# Side-chain swaps in a minibinder against a Bacillales SDR oxidoreductase

The target is an SDR family NAD(P)-dependent oxidoreductase from Bacillales, and the sequence here may be just one domain of it. The site spans a stretch of β-sheet and the helices and loops around it.

Target sequence: MSLKGKRVVVLGGTSGIGIAAAKAFIDESAQVIIASRSASKLSDAKVKLGGNVEGYEIDFRSEEKVADFFKKVGKFDHLVVTAGEGAMGHFSELP

Starting 93-residue binder: GRFERILRTILRYAAEAASPRLVLVLDGDQLRVFRLDRDTGEIREIDPDSAEARRHVDIIARNILRAAKEPNESGDPRFAKTAEILRELRRRR

A model of the two together, with the target as the first chain:
């Protein structure tokens, strides 16, 4: 059964593995939301994904920004986290 | 360590504000899947090859494996590692 009517959030859905995952869910008719620290990467990814994808800026190093992001996005069905990619930024450098 | 703390924060706020059913984590070294119990707020790590996870893992695997064959992507070691993990999971089918 397709994912029509489902909302899927992809953290780091702007390049590499994340954009491939986002594309997979779009192909299954899901509504896909992508998130990244980079506005320019979001803009480029929306073009590559067909332009009908919501994009949000997020900073995963800030608990407050993470909370604000999920509150802004609202209810969704599935989450994809692409760790170590641009969306995860510097968290690999923290102790 | 540090990634686990950030992941826990992501999972907590996603659960509180949005209540997703499944969370798939792709870090280039492994694929992890978590299930959220919307009634209790409990988050459990589950087997990516379990019946609960397999459909969504297969969806992302199909396109990631296709993309791994493209000239632009085939040279990225993290992409190649993830593709190998996904091939192994599908082979067990």
């Amino acid at each position: 059964m397709s994912l029509k009517g489902k909302r899927v959030v992809v953290l780091g859905g702007t390049s590499g593995i994340g954009i491939a995952a986002a594309k997979a869910f779009i192909d299954e008719s899901a509504q896909v939301i992508i998130a990244s620290r980079s506005a320019s990467k979001l803009s480029d990814a929306k073009v590559k994904l067909g332009g009908n994808v919501e994009g949000y800026e997020i900073d995963f190093r800030s608990e407050e920004k993470v909370a604000d992001f999920f509150k802004k996005v609202g209810k969704f069905d599935h989450l994809v986290v692409t760790a170590g990619e641009g969306a995860m930024g510097h968290f690999s450098e923290l102790p | 360590g540090r990634f686990e703390r950030i992941l826990r924060t992501i999972l907590r706020y996603a659960a509180e504000a949005a209540s997703p059913r499944l969370v798939l984590v792709l870090d280039g070294d492994q694929l992890r899947v978590f299930r959220l119990d919307r009634d209790t707020g409990e988050i459990r790590e589950i087997d990516p090859d379990s019946a609960e996870a397999r459909r969504h893992v297969d969806i992302i695997a199909r396109n990631i494996l296709r993309a791994a064959k493209e000239p632009n992507e085939s040279g990225d070691p993290r992409f190649a590692k993830t593709a190998e993990i996904l091939r192994e999971l599908r082979r067990r089918r």

Nothing here is measured experimentally: the structures and the effects on binding are all computational predictions. Each variant is built on the running best and compared with it.

## P20->A

This swap, in the binder loop after helix 1, is expected to reduce affinity. Proline rests against target F76 and H78. Alanine touches F76 and D77 and adds a backbone hydrogen bond to F76, but binder R21 and L22 lose theirs to target D77 and L79. The rigid proline probably helps align the strand that follows, and it stays.

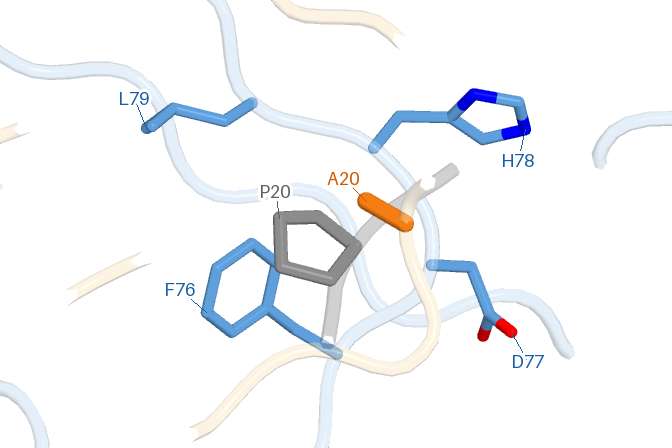
P20->A beside target F76, D77, H78 and L79, with the old side chain gray, the new one orange and target residues blue. Throughout, dashed lines are the polar contacts of just the one model drawn; the text goes by what most predictions agree on, which may be fewer bonds.

## R2->E

Reversing this charge at the start of helix 1 should leave affinity about unchanged. Arginine hydrogen-bonds to the backbone of target F91 and L94 and lies against P95, while glutamate makes no lasting contact. Those interactions apparently count for little. The starting design remains the running best.

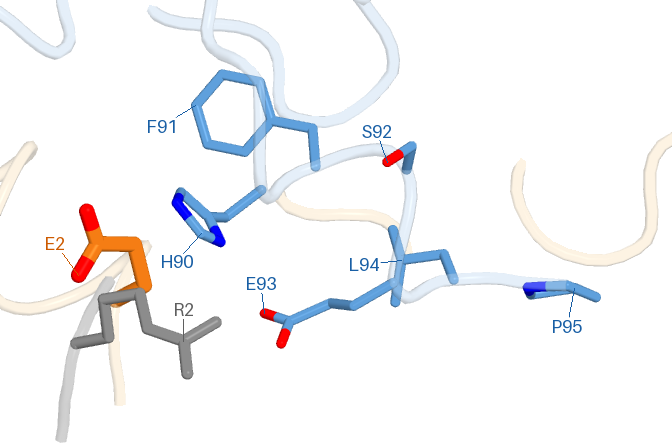
R2->E near target residues H90 to P95.

## F3->I + A14->V + I59->L + I60->V

Together, these swaps in helices 1 and 2 are expected to reduce affinity sharply. Beforehand, binder F3 meets target A83 and F91, binder A14 meets F70, and the two isoleucines cover the area around target F25. The variant has no reliable modelled pose, so the contacts cannot say which swap matters. All four are dropped.

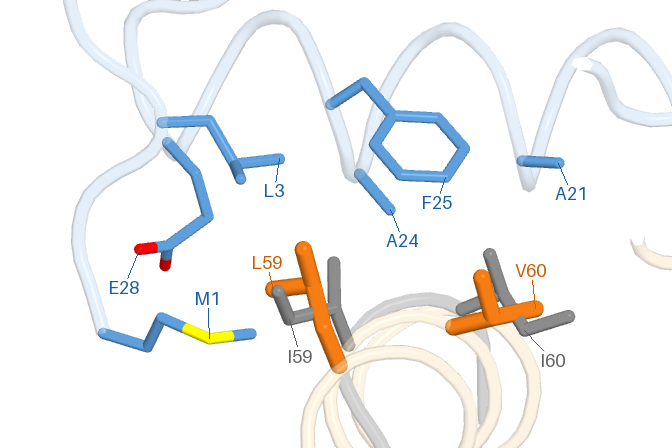
I59->L and I60->V with target M1, L3, A21, A24, F25 and E28.

## D27->R

On binder strand 1, this swap is expected to enhance affinity. Aspartate only grazes target A83. Arginine lies against it and donates a hydrogen bond to the backbone of target F91, so its length and donor groups are the likely advantage. This variant becomes the running best.

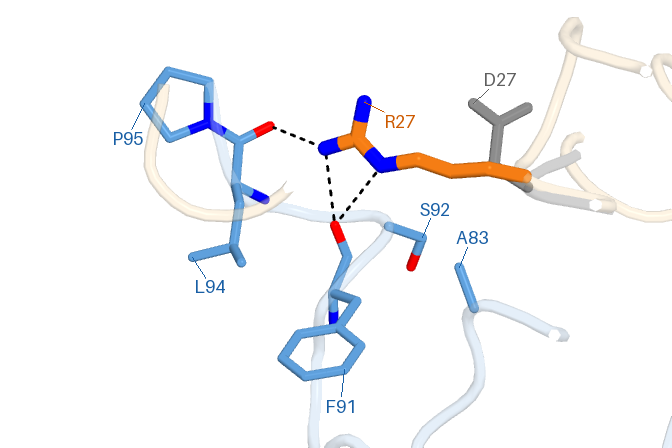
D27->R with target A83, F91, S92, L94 and P95.

## A18->M + I60->A + R62->E

A large drop in affinity is expected from this trio. In helix 1, binder A18 loses its packing and backbone hydrogen bond with target F76. In helix 2, position 60 lets go of target A21 and F25, and position 62 loses a faint contact with E28, whose negative charge it now shares. Any of these could contribute, and none is kept.

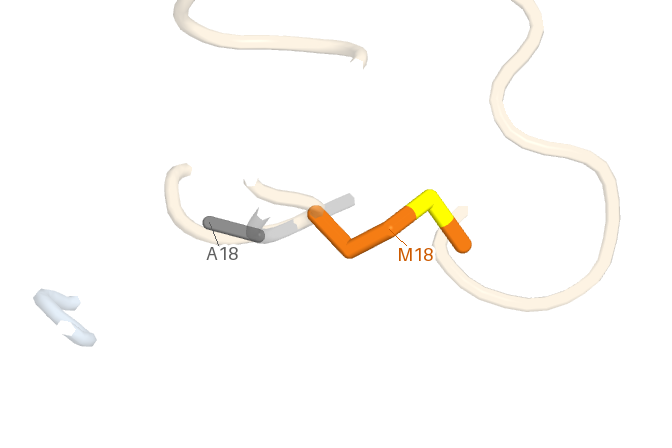
A18->M with the old binder laid onto the new pose, and no target residue near enough to draw.

## A18->M

On its own, this swap is expected to reduce affinity, though less than the trio. Alanine sits close enough to target F76 for a backbone hydrogen bond, whereas methionine merely brushes K75 and F76. Binder L22 also loses target H78. The end of helix 1 seems too tight a spot for a long side chain, so alanine stays.

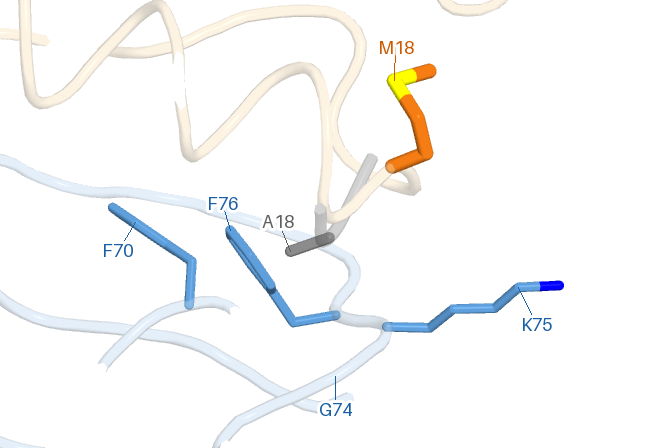
A18->M beside target F70, G74, K75 and F76.

## F3->L + A14->S + L22->D

This set is expected to reduce affinity greatly. Binder position 3 still meets target F91 and L94, but serine at 14 loses F70. Aspartate at 22, on strand 1, gives up the packing against target H78 and the backbone hydrogen bond to L79, and the pose shifts. Putting polar groups at these nonpolar contacts is a plausible cause, though no swap is isolated. The running best stands.

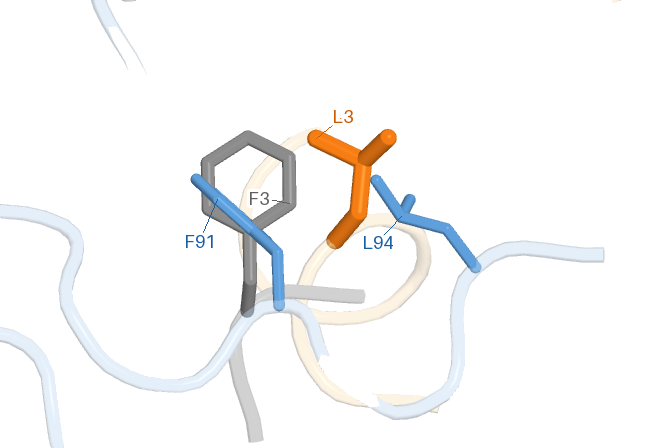
F3->L near target F91 and L94, with the old binder laid onto the new pose.

## A14->I + A18->V + L22->K + R78->N

Here the expected result is a steep reduction in affinity. The binder's two helix 1 alanines had met target F70 and F76, its L22 had paired with L79, and its R78, in helix 3, had hydrogen-bonded to S92. No trustworthy pose emerges. Branched side chains might crowd the alanine sites, but that is a guess, and the set is discarded.

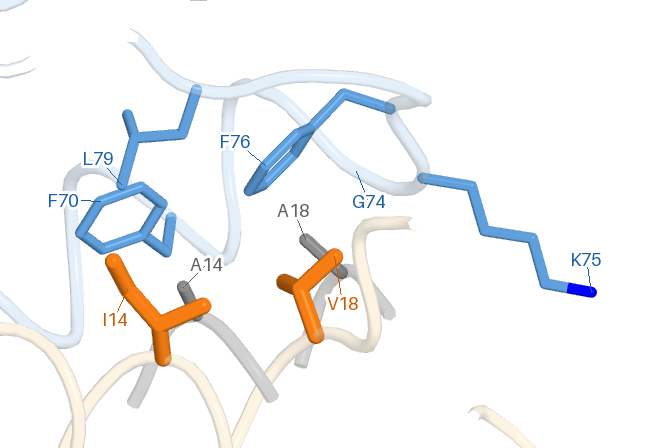
A18->V and A14->I with target F70, G74, K75, F76 and L79.

## A17->V

Affinity is expected to stay about level with this helix 1 swap. Valine touches target F70 and K71 just as alanine does, so there seems to be room for it without any new partner to reach. It is not adopted at this step.

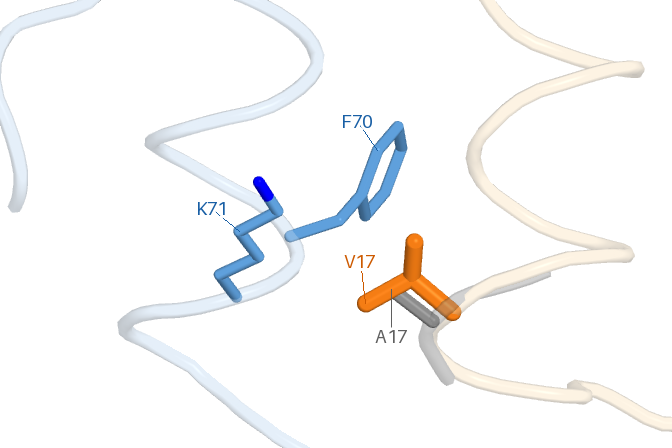
A17->V against target F70 and K71.

## L26->R + I60->F + R78->L

These three are expected to reduce affinity substantially. Arginine at binder position 26 keeps the strand's backbone hydrogen bonds but loses target I17. Phenylalanine at 60 leaves target A21 and reaches H78 and V80, while leucine at 78 loses S92. Backbone bonds to target F76 and D77 also go, possibly because the added bulk props the surfaces apart. Nothing carries forward.

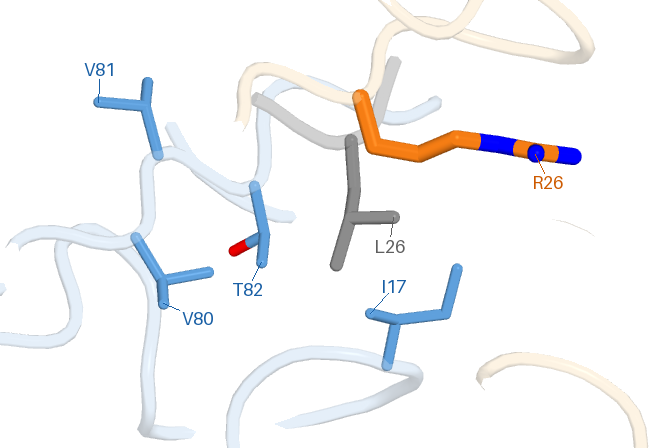
L26->R with target I17, V80, V81 and T82.

## F3->L + R12->Q + S19->P

This variant, too, is expected to reduce affinity by a wide margin. In binder helix 1, leucine at 3 comes away from target F91 and L94, and neutral glutamine cannot keep the salt bridge to E63. In the next loop, proline removes serine's hydrogen bond to target K75. With losses all along this stretch, the blame cannot be divided. The running best is unchanged.

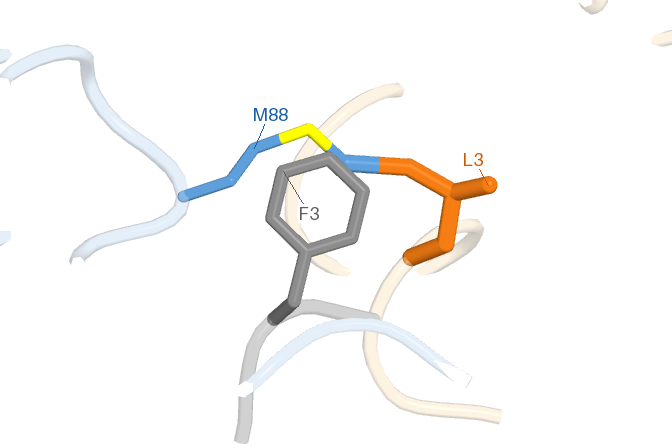
F3->L near target M88, with the old binder laid onto the new pose.

## L26->F

Enlarging this strand 1 residue is expected to reduce affinity. The ring keeps target I17 and the backbone hydrogen bonds, and adds V80 and T82. Meanwhile, binder I10 loses target F60 and M88, and binder H56 loses F25. Extra contact in one place may be costing fit on both sides of the strand, so leucine stays.

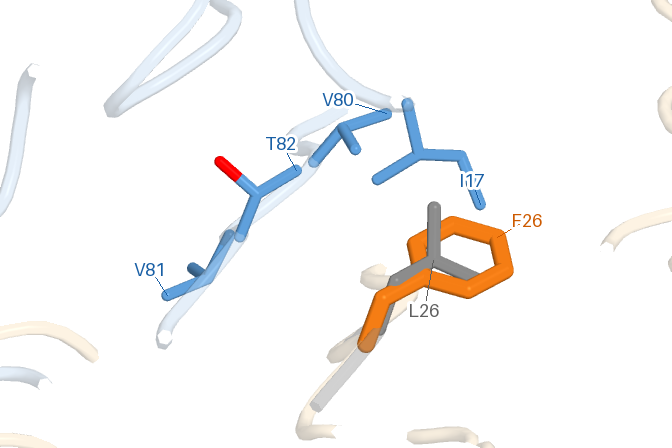
L26->F among target I17, V80, V81 and T82.

## H56->L + I60->A + E73->V

This combination is expected to enhance affinity. In binder helix 2, leucine at 56 still meets target F25 and H78, without histidine's hydrogen bond. Alanine at 60 keeps F25 and gives up A21, and loop position 73 loses a marginal contact with G16. Binder F3 and L24 gain target V81 and V80.

A smaller, more hydrophobic face may seat better here, although no single swap can take the credit. I60->A also appeared in a set with a large predicted loss, so its context matters. All three enter the running best.

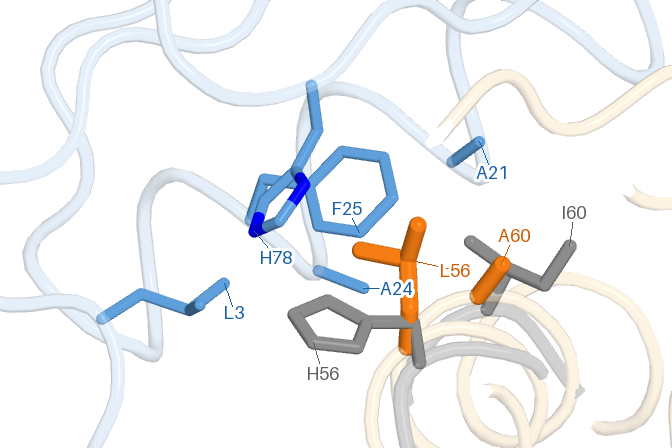
H56->L and I60->A with target L3, A21, A24, F25 and H78.

## A17->V + R55->H + I59->V + A67->L

An enhancement in affinity is expected from these four. In binder helix 2, R55 hardly reaches target S2, whereas histidine nestles against M1 and L3 and hydrogen-bonds to the M1 backbone. Valine at 59 retains target L3, A24, F25 and E28, and position 67 still only skims A20. Binder R38 gains a hydrogen bond to the target F76 backbone.

A17->V keeps its contacts and was neutral alone, which points toward helix 2. Histidine is a tempting explanation but is never tested separately. This becomes the running best.

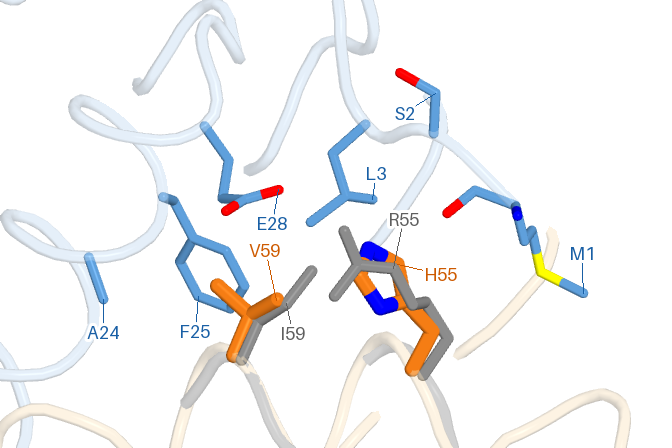
I59->V and R55->H with target M1, S2, L3, A24, F25 and E28.

## R2->G

Removing this helix 1 side chain is expected to make little difference to affinity. Contact with target F91 disappears, and, as with glutamate, that seems to cost little. Arginine is retained.

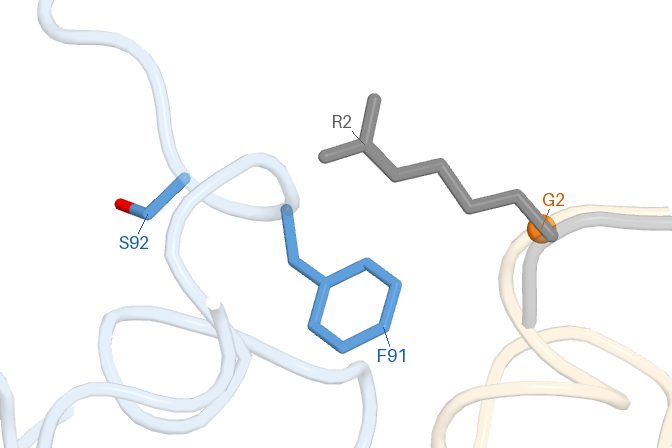
R2->G near target F91 and S92.

## R78->V

No real change in affinity is expected from this helix 3 swap. By now the arginine only flanks target I17, and valine has no consistent partner, which suggests a peripheral position. The running best stays.

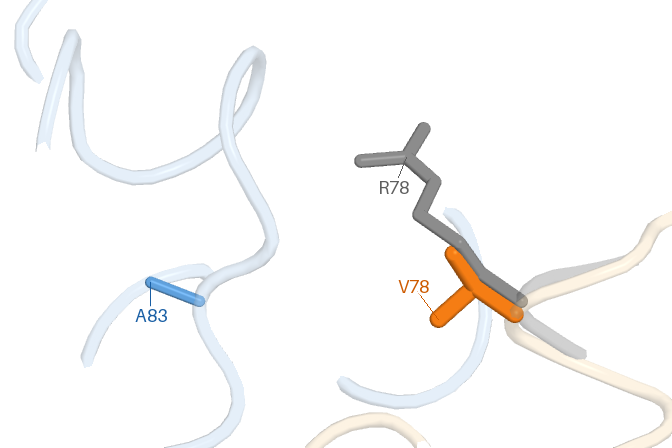
R78->V near target A83.

## V25->W

Tryptophan at this strand 1 position is expected to reduce affinity. It makes fuller contact with target V81 than valine does, but binder I6 loses target F60. As at position 26, a large ring may disturb the neighboring packing. Valine is kept.

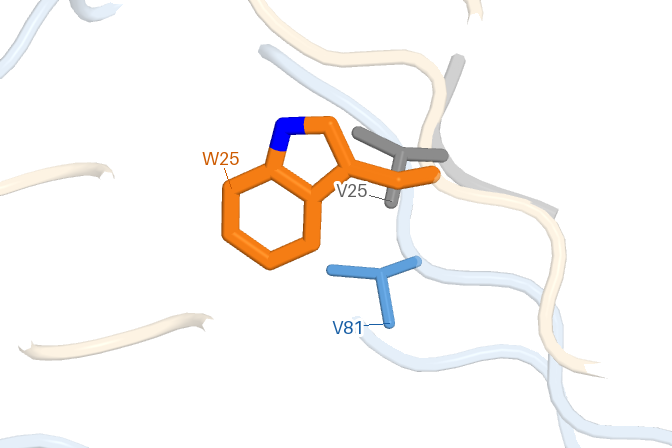
V25->W beside target V81.

## R12->T + L22->P + L56->M

The expected effect of this set is reduced affinity. Threonine in binder helix 1 loses the salt bridge to target E63. Proline in strand 1 has no backbone NH to donate, and the hydrogen bond to target L79 goes. Methionine in helix 2 keeps target F25 and H78 and adds L3. The first two look the likelier causes, though neither is isolated, and the set is dropped.

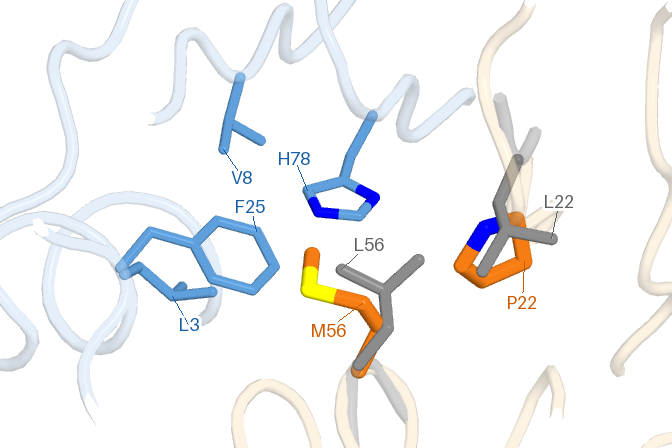
L56->M and L22->P with target L3, V8, F25 and H78.

## The resulting design

The overall best carries A17->V + D27->R + R55->H + H56->L + I59->V + I60->A + A67->L + E73->V. It is expected to enhance affinity greatly over the start, and its interface is predicted with confidence.

Final sequence: GRFERILRTILRYAAEVASPRLVLVLRGDQLRVFRLDRDTGEIREIDPDSAEARHLVDVAARNILRLAKEPNVSGDPRFAKTAEILRELRRRR

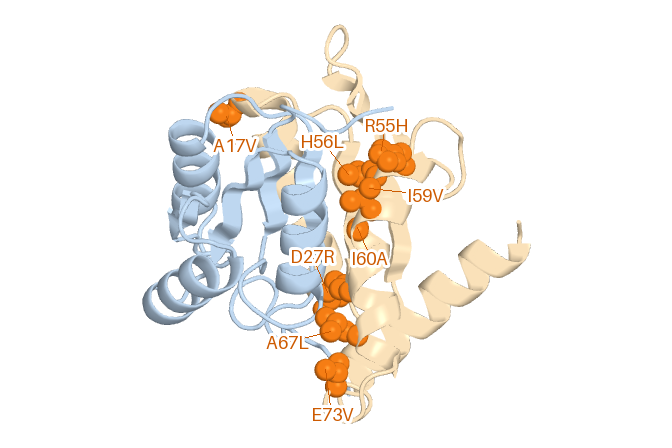
The whole final complex, with the target pale blue, the binder pale orange and side chains that differ from the start as orange spheres.

## What this target wants from a binder

The predictions favor a strand that pairs with the target's sheet, with binder R21, L22, L24 and L26 making backbone hydrogen bonds to target D77, L79 and V81. They favor proline at 20 leading into it, moderate aliphatic side chains at 25 and 26, and arginine at 27 reaching target T82 and A83.

On helix 1, binder F3, I6 and I10 supply hydrophobic cover for target V81, M88, F91, F60 and L11. Binder Y13 lies along target V66, A67 and F70, and joins R12 in holding E63. Alanine is favored at 18, against target F76. It also fits at 14, although the alternatives there were only tried in groups.

On helix 2, the favored combination is compact and mostly nonpolar: binder L56, V59 and A60 around target F25, with H55 at target M1 and an R62 salt bridge to E28. Binder I64, F79 and T82 cover target I17. Binder positions 2 and 78 tolerate quite different side chains, and 17 accepts alanine or valine.

The predictions argue against bulk at binder 18 and aromatic rings at 25 or 26, even where those rings add contacts. Less certainly, since the swaps came in groups, they disfavor charge or proline at 22 and losing the arginine at 12.